# A minibinder against the toxin RelE

The target is the addiction module toxin RelE from Rhodospirillales.

Target sequence: MQVVATRRYDRQARKLLTAEERARAELEIAAAPEAWPVIPGTGGARKARAGRGGRGKSGGARIIYFAMTARGLLILLYAYAKGKKENLSDAEKKELREIVKAIQAQG

Starting binder: DSERDYLLHLFAYYIKASANSSRSSSKAEKEADAAVNIVAYVVKENGLDAERLLRILFRRFYKFFDKRNGGISEDEIRKLAKKLLDKVIKALQ

The two are predicted to dock like this:
Amino acid sequence: MQVVATRRYDRQARKLLTAEERARAELEIAAAPEAWPVIPGTGGARKARAGRGGRGKSGGARIIYFAMTARGLLILLYAYAKGKKENLSDAEKKELREIVKAIQAQG
Amino acid sequence: DSERDYLLHLFAYYIKASANSSRSSSKAEKEADAAVNIVAYVVKENGLDAERLLRILFRRFYKFFDKRNGGISEDEIRKLAKKLLDKVIKALQ
Repeated sequence: MQVVATRRYDRQARKLLTAEERARAELEIAAAPEAWPVIPGTGGARKARAGRGGRGKSGGARIIYFAMTARGLLILLYAYAKGKKENLSDAEKKELREIVKAIQAQG
Repeated sequence: DSERDYLLHLFAYYIKASANSSRSSSKAEKEADAAVNIVAYVVKENGLDAERLLRILFRRFYKFFDKRNGGISEDEIRKLAKKLLDKVIKALQ
């Protein structure tokens, strides 16, 4: 399973997660890429929950990714804090659908 | 700094998964494979070579291993580090 991340994901994950939290979350996703549910309306993108600790208010993180297991490809797309965003907007879902379609077409 | 810590955590998870694997533990095997694949991505994205990766892993590995490795010897950690690097080099071909 080849792993790739977008530049956007790399920036978001570095800002949101410690090195340990990021490694743990990405390993969990890569070890079982179909374990997390597909986000409706995105053409197959999935949302994983990532543990995120801190003193005071702690909140989980969400990682949005696309897995093409038949092609052996895992793409990390977004990372964000649970408390700042509950669900993706319709515009964000449309953007994801276009990204997923473009990825599938390359291949 | 944070990139080195990220790589060291991936390595620590690889060692834990490899040390805990048994013939019936498919989860541990998948975790070990995932660590190889993610390290391969990081190496490719950052233009690292095998010598630099070895230096990162060997110079800093004791920082993380007492808490995560369950008493695995230093010699076995070095053996597993070389095995990880060989798998990463193969994955990049």

All structures and binding outcomes described here are computational predictions, and none has been measured.

## The binder's periphery

The first design combines K44→F and R68→K. It scores far below the starting binder, which serves as the reference until a design surpasses it. Binder K44, in helix 2, has no lasting target contact, while R68, in a loop, forms a salt bridge with target E20. Lysine keeps the charge but has less reach, and phenylalanine puts a hydrophobic ring on a probably exposed site. The model cannot place this binder reliably, and either edit could be responsible.

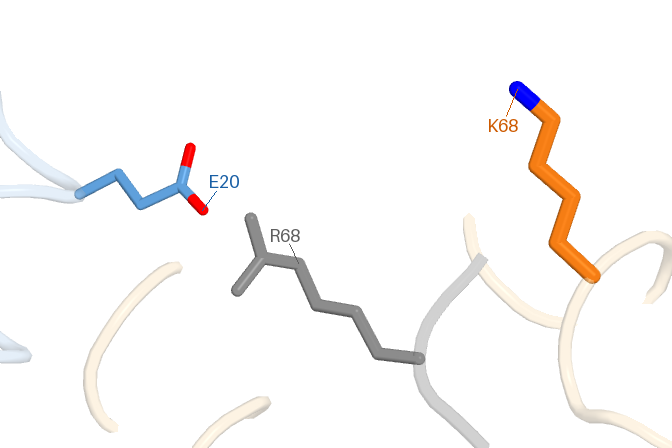
R68→K near target E20, overlaid on the reference pose, with the old side chain gray, the new one orange and target residues blue. Dashes in these pictures mark polar contacts in a single prediction; the text follows the consensus of the predictions, so the two can differ.

## Helix 1 against the target helix

L10→F is computed to be strongly unfavorable. Binder L10 rests on target A23 and L27, and the ring touches the same residues. Around it, binder H9 and Y13 gain contact with target A23 and binder E31 reaches target L27, but binder I38 loses L27 and binder Y41 loses its hydrogen bond to target D10. The larger side chain appears to disturb how the helices sit together.

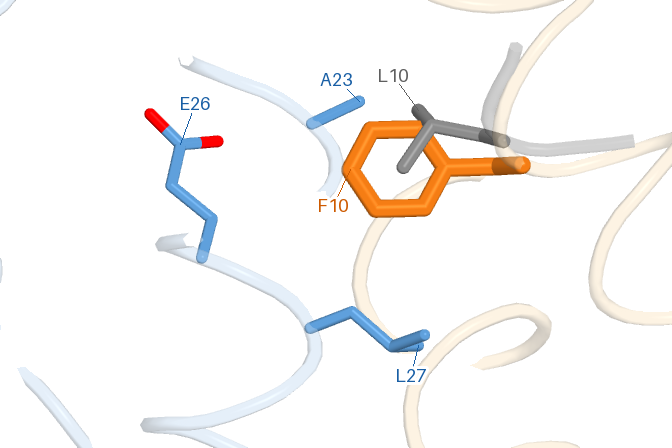
L10→F beside target A23, E26 and L27.

With L10→M, the design is expected to be a much weaker binder than the reference. Methionine also meets target A23 and L27, and binder Y13 gains A23. In helix 2, however, binder A34 leaves target A31, and Y41 loses its packing on target A5 and its bond to target D10. Hydrophobicity alone seems insufficient here, and leucine's compact, branched shape may matter.

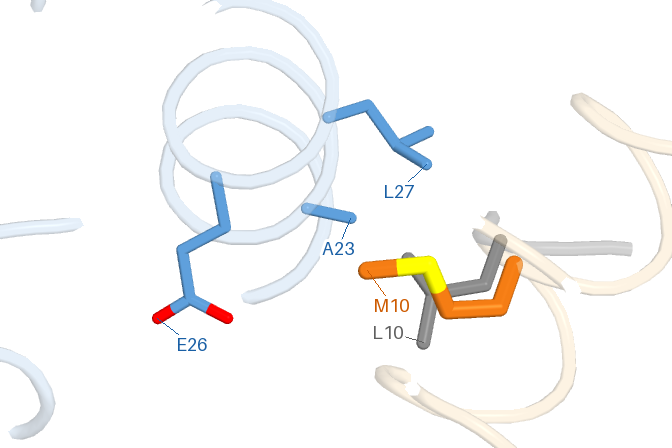
L10→M beside target A23, E26 and L27.

Y6→E makes the design far less likely to bind, by the model. Binder Y6 lies across target R22, A23 and E26 and hydrogen-bonds to E26. No dependable pose emerges with glutamate, which plausibly gives up the ring's packing while bringing a negative charge close to the target's own carboxylate.

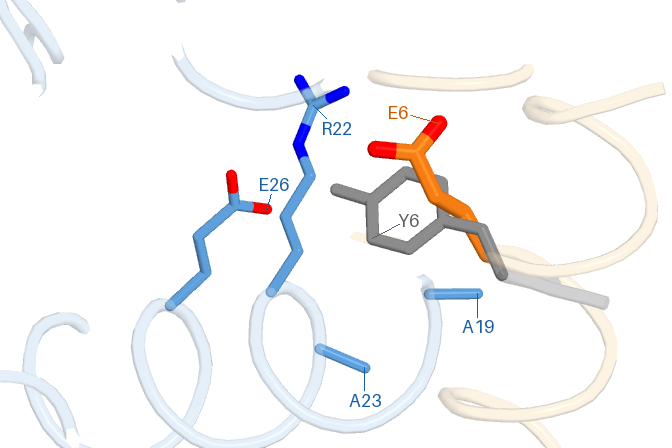
Y6→E overlaid on the reference pose, with target A19, R22, A23 and E26.

## Helix 3 and the adjoining loop

The design carrying R68→E scores below the reference. The binder's salt bridge to target E20 disappears, and the glutamate finds no stable partner. Binder Y41 also loses its bond to target D10. Reversing the charge probably removes a useful attraction at the edge of the interface.

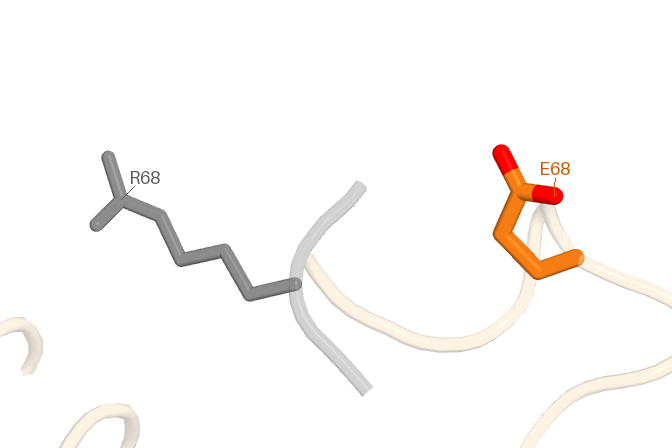
R68→E with the old binder overlaid on the new pose, and no target residue near enough to draw.

F64→K is computed to be favorable, and this design becomes the reference. Neither side chain at this helix 3 position keeps steady contact with the target, so the contacts do not explain the gain. Lysine may simply suit an exposed site better. Binder Y41 again loses its bond to target D10, which suggests that this bond is dispensable and was not the main problem in earlier designs.

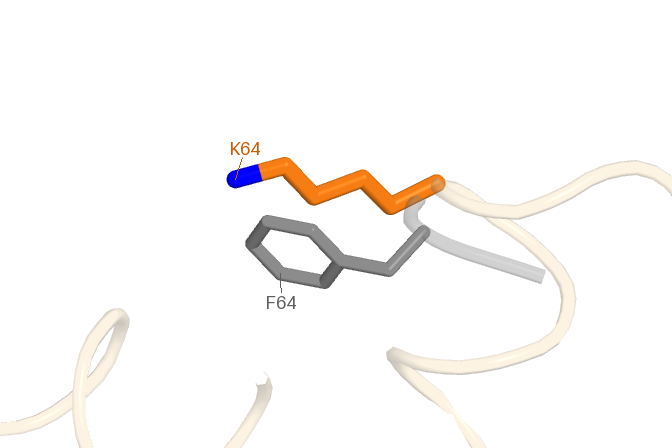
F64→K, with no target residue near enough to draw.

## Along the faces of helices 1 and 2

Together, E3→A and Y13→H give a design expected to be a weaker binder. In the new reference, binder E3 forms a salt bridge with target R14, which alanine cannot do. Binder Y13 lies against target R24 and L27, whereas the smaller histidine retains only L27. Both edits remove something, and their effects cannot be separated.

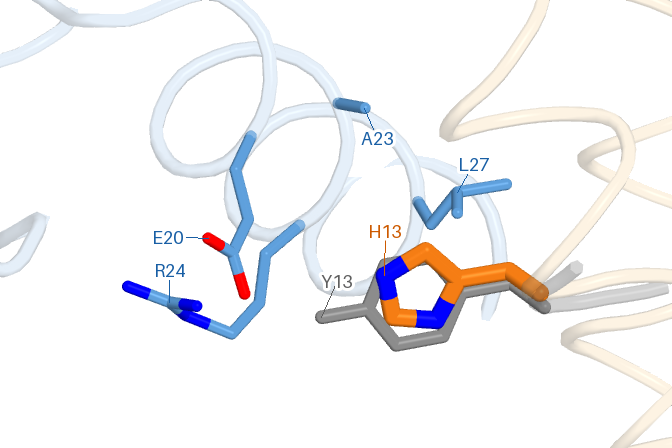
Y13→H beside target E20, A23, R24 and L27.

The pair Y6→H and L10→K scores far below the reference, and its placement on the target is uncertain. In the reference, binder Y6 covers target A19 as well as R22, A23 and E26, and histidine may be too short to reproduce this packing and the bond to E26. Lysine at binder position 10 brings a charge to nonpolar target A23 and L27. Either change could account for the loss.

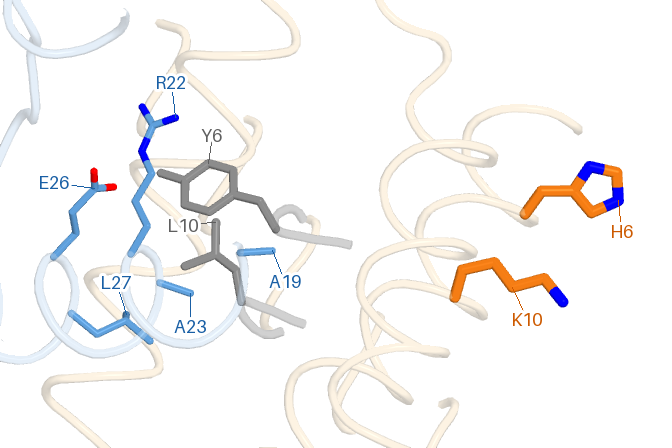
Y6→H and L10→K overlaid on the reference pose, with target A19, R22, A23, E26 and L27.

A35→E is computed to be highly unfavorable. Binder A35, in helix 2, only grazes target L27, yet its replacement leaves the model without a convincing complex. A longer, charged side chain probably fits poorly beside that leucine. A residue with little contact can still matter by being small.

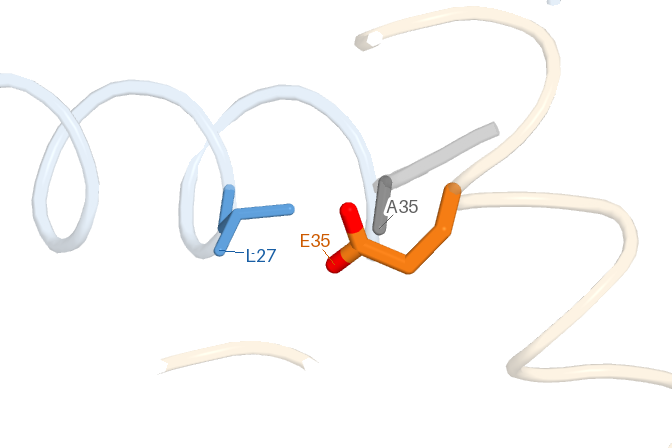
A35→E overlaid on the reference pose, next to target L27.

A design with H9→Q and Y13→Q is much less likely to bind, by the model. In the reference, binder H9 leans on target E20, and Y13 on target R24 and L27. Flexible amides presumably make poor substitutes for these flat rings, but no reliable pose is obtained, and neither edit is tested alone.

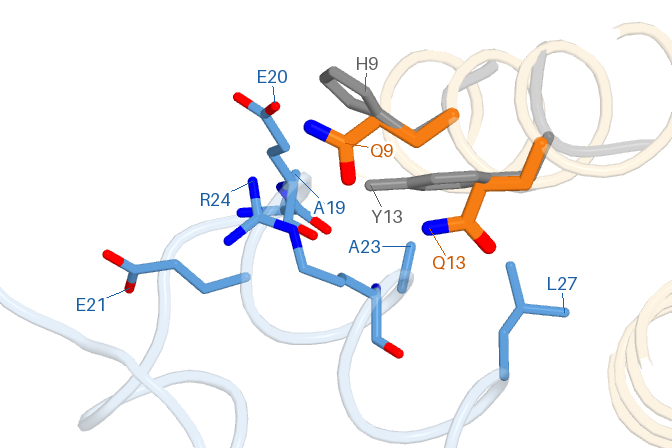
H9→Q and Y13→Q overlaid on the reference pose, with target A19, E20, E21, A23, R24 and L27.

L10→R is expected to produce a far weaker binder, and the model settles on no trustworthy arrangement. Arginine puts a long, charged group where leucine meets target A23 and L27. Taken with the phenylalanine, methionine and lysine designs, this suggests a site selective for shape as well as nonpolar character.

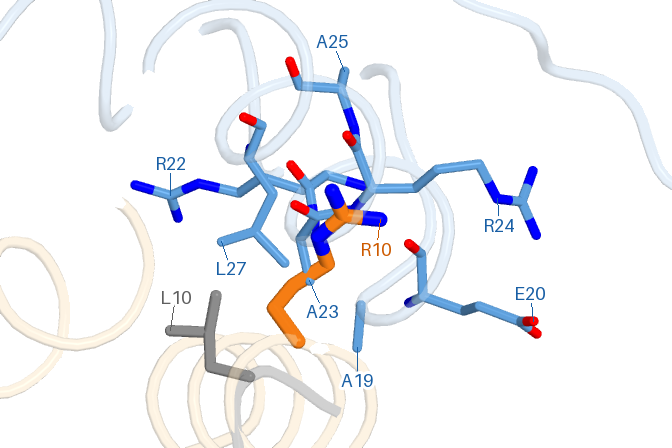
L10→R overlaid on the reference pose, with target A19, E20, R22, A23, R24, A25 and L27.

Combining Y6→M with K30→V yields a design that scores far below the reference and has no well-defined pose. Methionine lacks both the ring that covers target A19, R22 and A23 and the hydroxyl that can bond to target E26. Binder K30, in helix 2, touches target A31, and valine is shorter and less suited to a helix. The loss cannot be assigned to one edit.

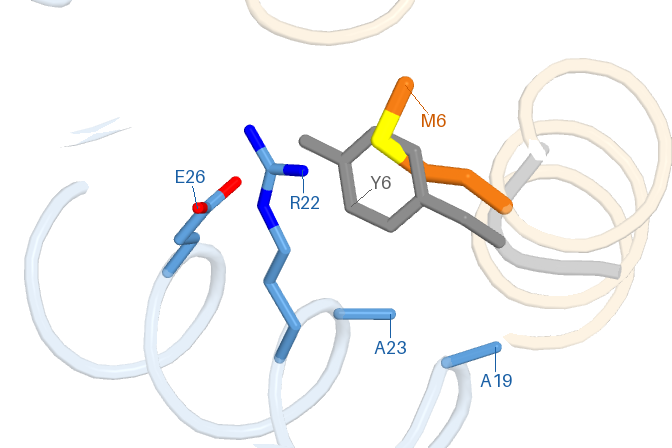
Y6→M overlaid on the reference pose, with target A19, R22, A23 and E26.

On its own, Y6→V is computed to be very unfavorable. The model again fails to position the binder with confidence. Valine is probably too small to span the target helix from A19 to E26, and its side chain cannot form a hydrogen bond.

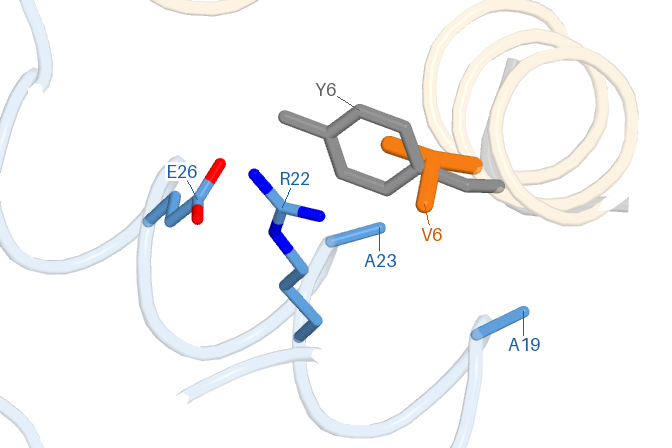
Y6→V overlaid on the reference pose, with target A19, R22, A23 and E26.

Y6→W leaves the design far less likely to bind, by the model, with no credible pose. Tryptophan is aromatic and can donate a hydrogen bond, but it is wider and its donor points elsewhere. The series at binder position 6 suggests that this patch needs tyrosine's particular geometry, a flat ring tipped with a hydroxyl that reaches target E26.

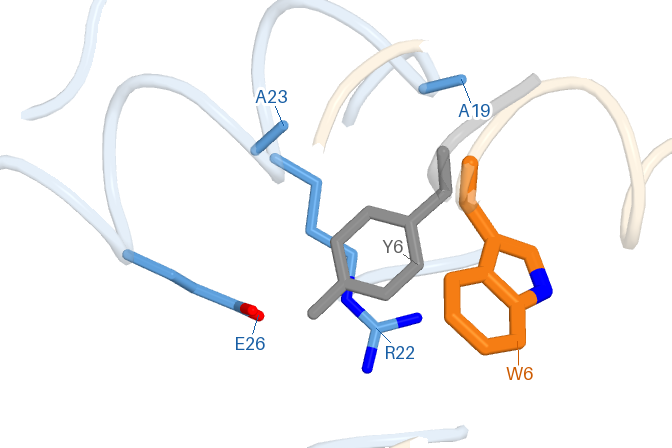
Y6→W overlaid on the reference pose, with target A19, R22, A23 and E26.

The design with S2→E and I38→L is expected to be a stronger binder and becomes the reference, keeping F64→K. At the start of helix 1, binder S2 brushes target A19, while glutamate lightly touches target R14, L17 and A19 and may benefit from the arginine's positive charge. In helix 2, binder L38 packs against target V3, E26 and L27 just as isoleucine does, though its different branching may fit better and generally favors a helix. The gain comes even though binder E3 loses its salt bridge to target R14 and binder L10 loses target L27. The contacts offer no clear explanation, and the credit belongs to the pair.

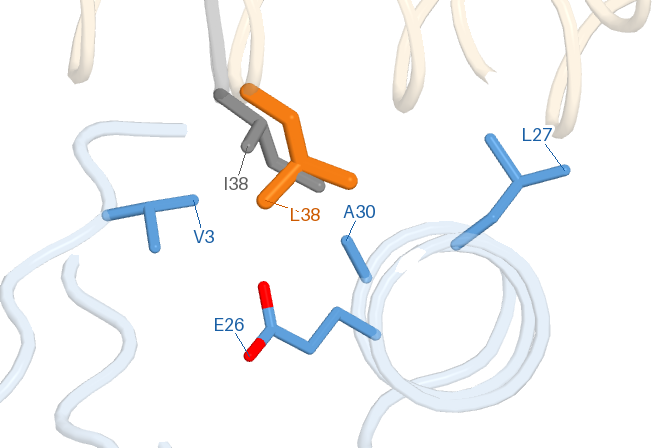
I38→L among target V3, E26, L27 and A30.

## Helix 3 away from the target

I56→K scores about level with the reference and is not retained. Neither isoleucine nor lysine at this binder position holds a contact with the target. Replacing a hydrophobic residue with lysine away from the interface therefore does not always repeat the gain seen at position 64.

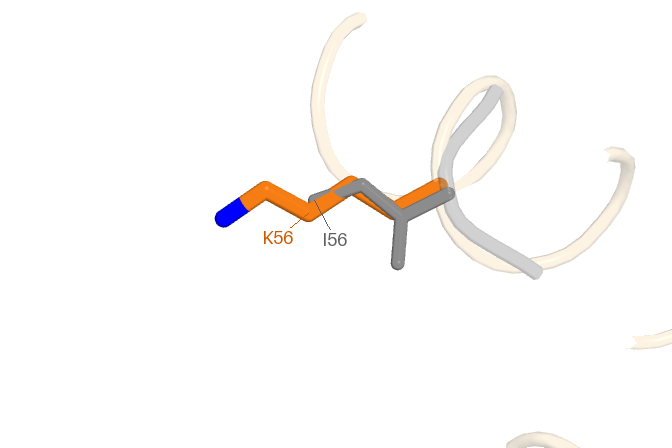
I56→K, with no target residue near enough to draw.

## What the target asks of a binder

The best design carries S2→E, I38→L and F64→K. It scores above the starting binder, and its interface is predicted with confidence.

Final binder: DEERDYLLHLFAYYIKASANSSRSSSKAEKEADAAVNLVAYVVKENGLDAERLLRILFRRFYKKFDKRNGGISEDEIRKLAKKLLDKVIKALQ

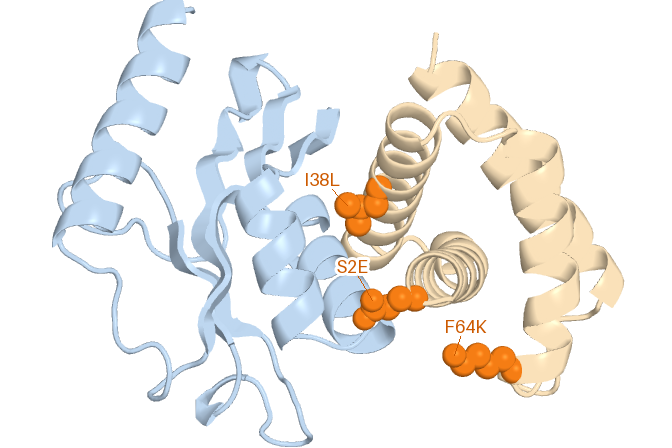
The final complex, with the target pale blue, the binder pale orange and the side chains changed from the start as orange spheres.

The predictions favor a binder whose first two helices fit closely against the target helix running through A19 to A31. Binder position 6 calls for tyrosine, packed on target R22 and A23 and hydrogen-bonded to E26, and position 10 calls for leucine over target A23. The rings of binder H9, on target E20, and Y13, on target A23, R24 and L27, appear worth keeping, although they were changed only in pairs of edits.

In helix 2, the favored design keeps a small alanine at 35 and a branched hydrophobic residue at 38, against target V3, E26 and L27. Binder K30 touches target A31, and A34 covers target L27, A30 and A31. Binder N37 and Y41 secure the target's N-terminus and first strand, hydrogen-bonding to the backbone of M1 and A5 respectively. Positions 34, 37 and 41 were never edited, so their importance is inferred from the modelled contacts alone.

At the periphery, the predictions favor lysine at binder position 64, arginine over glutamate at 68, and glutamate at 2 in company with leucine at 38. They weigh against charged side chains at 6, 10 and 35, and against even conservative replacements for Y6 and L10.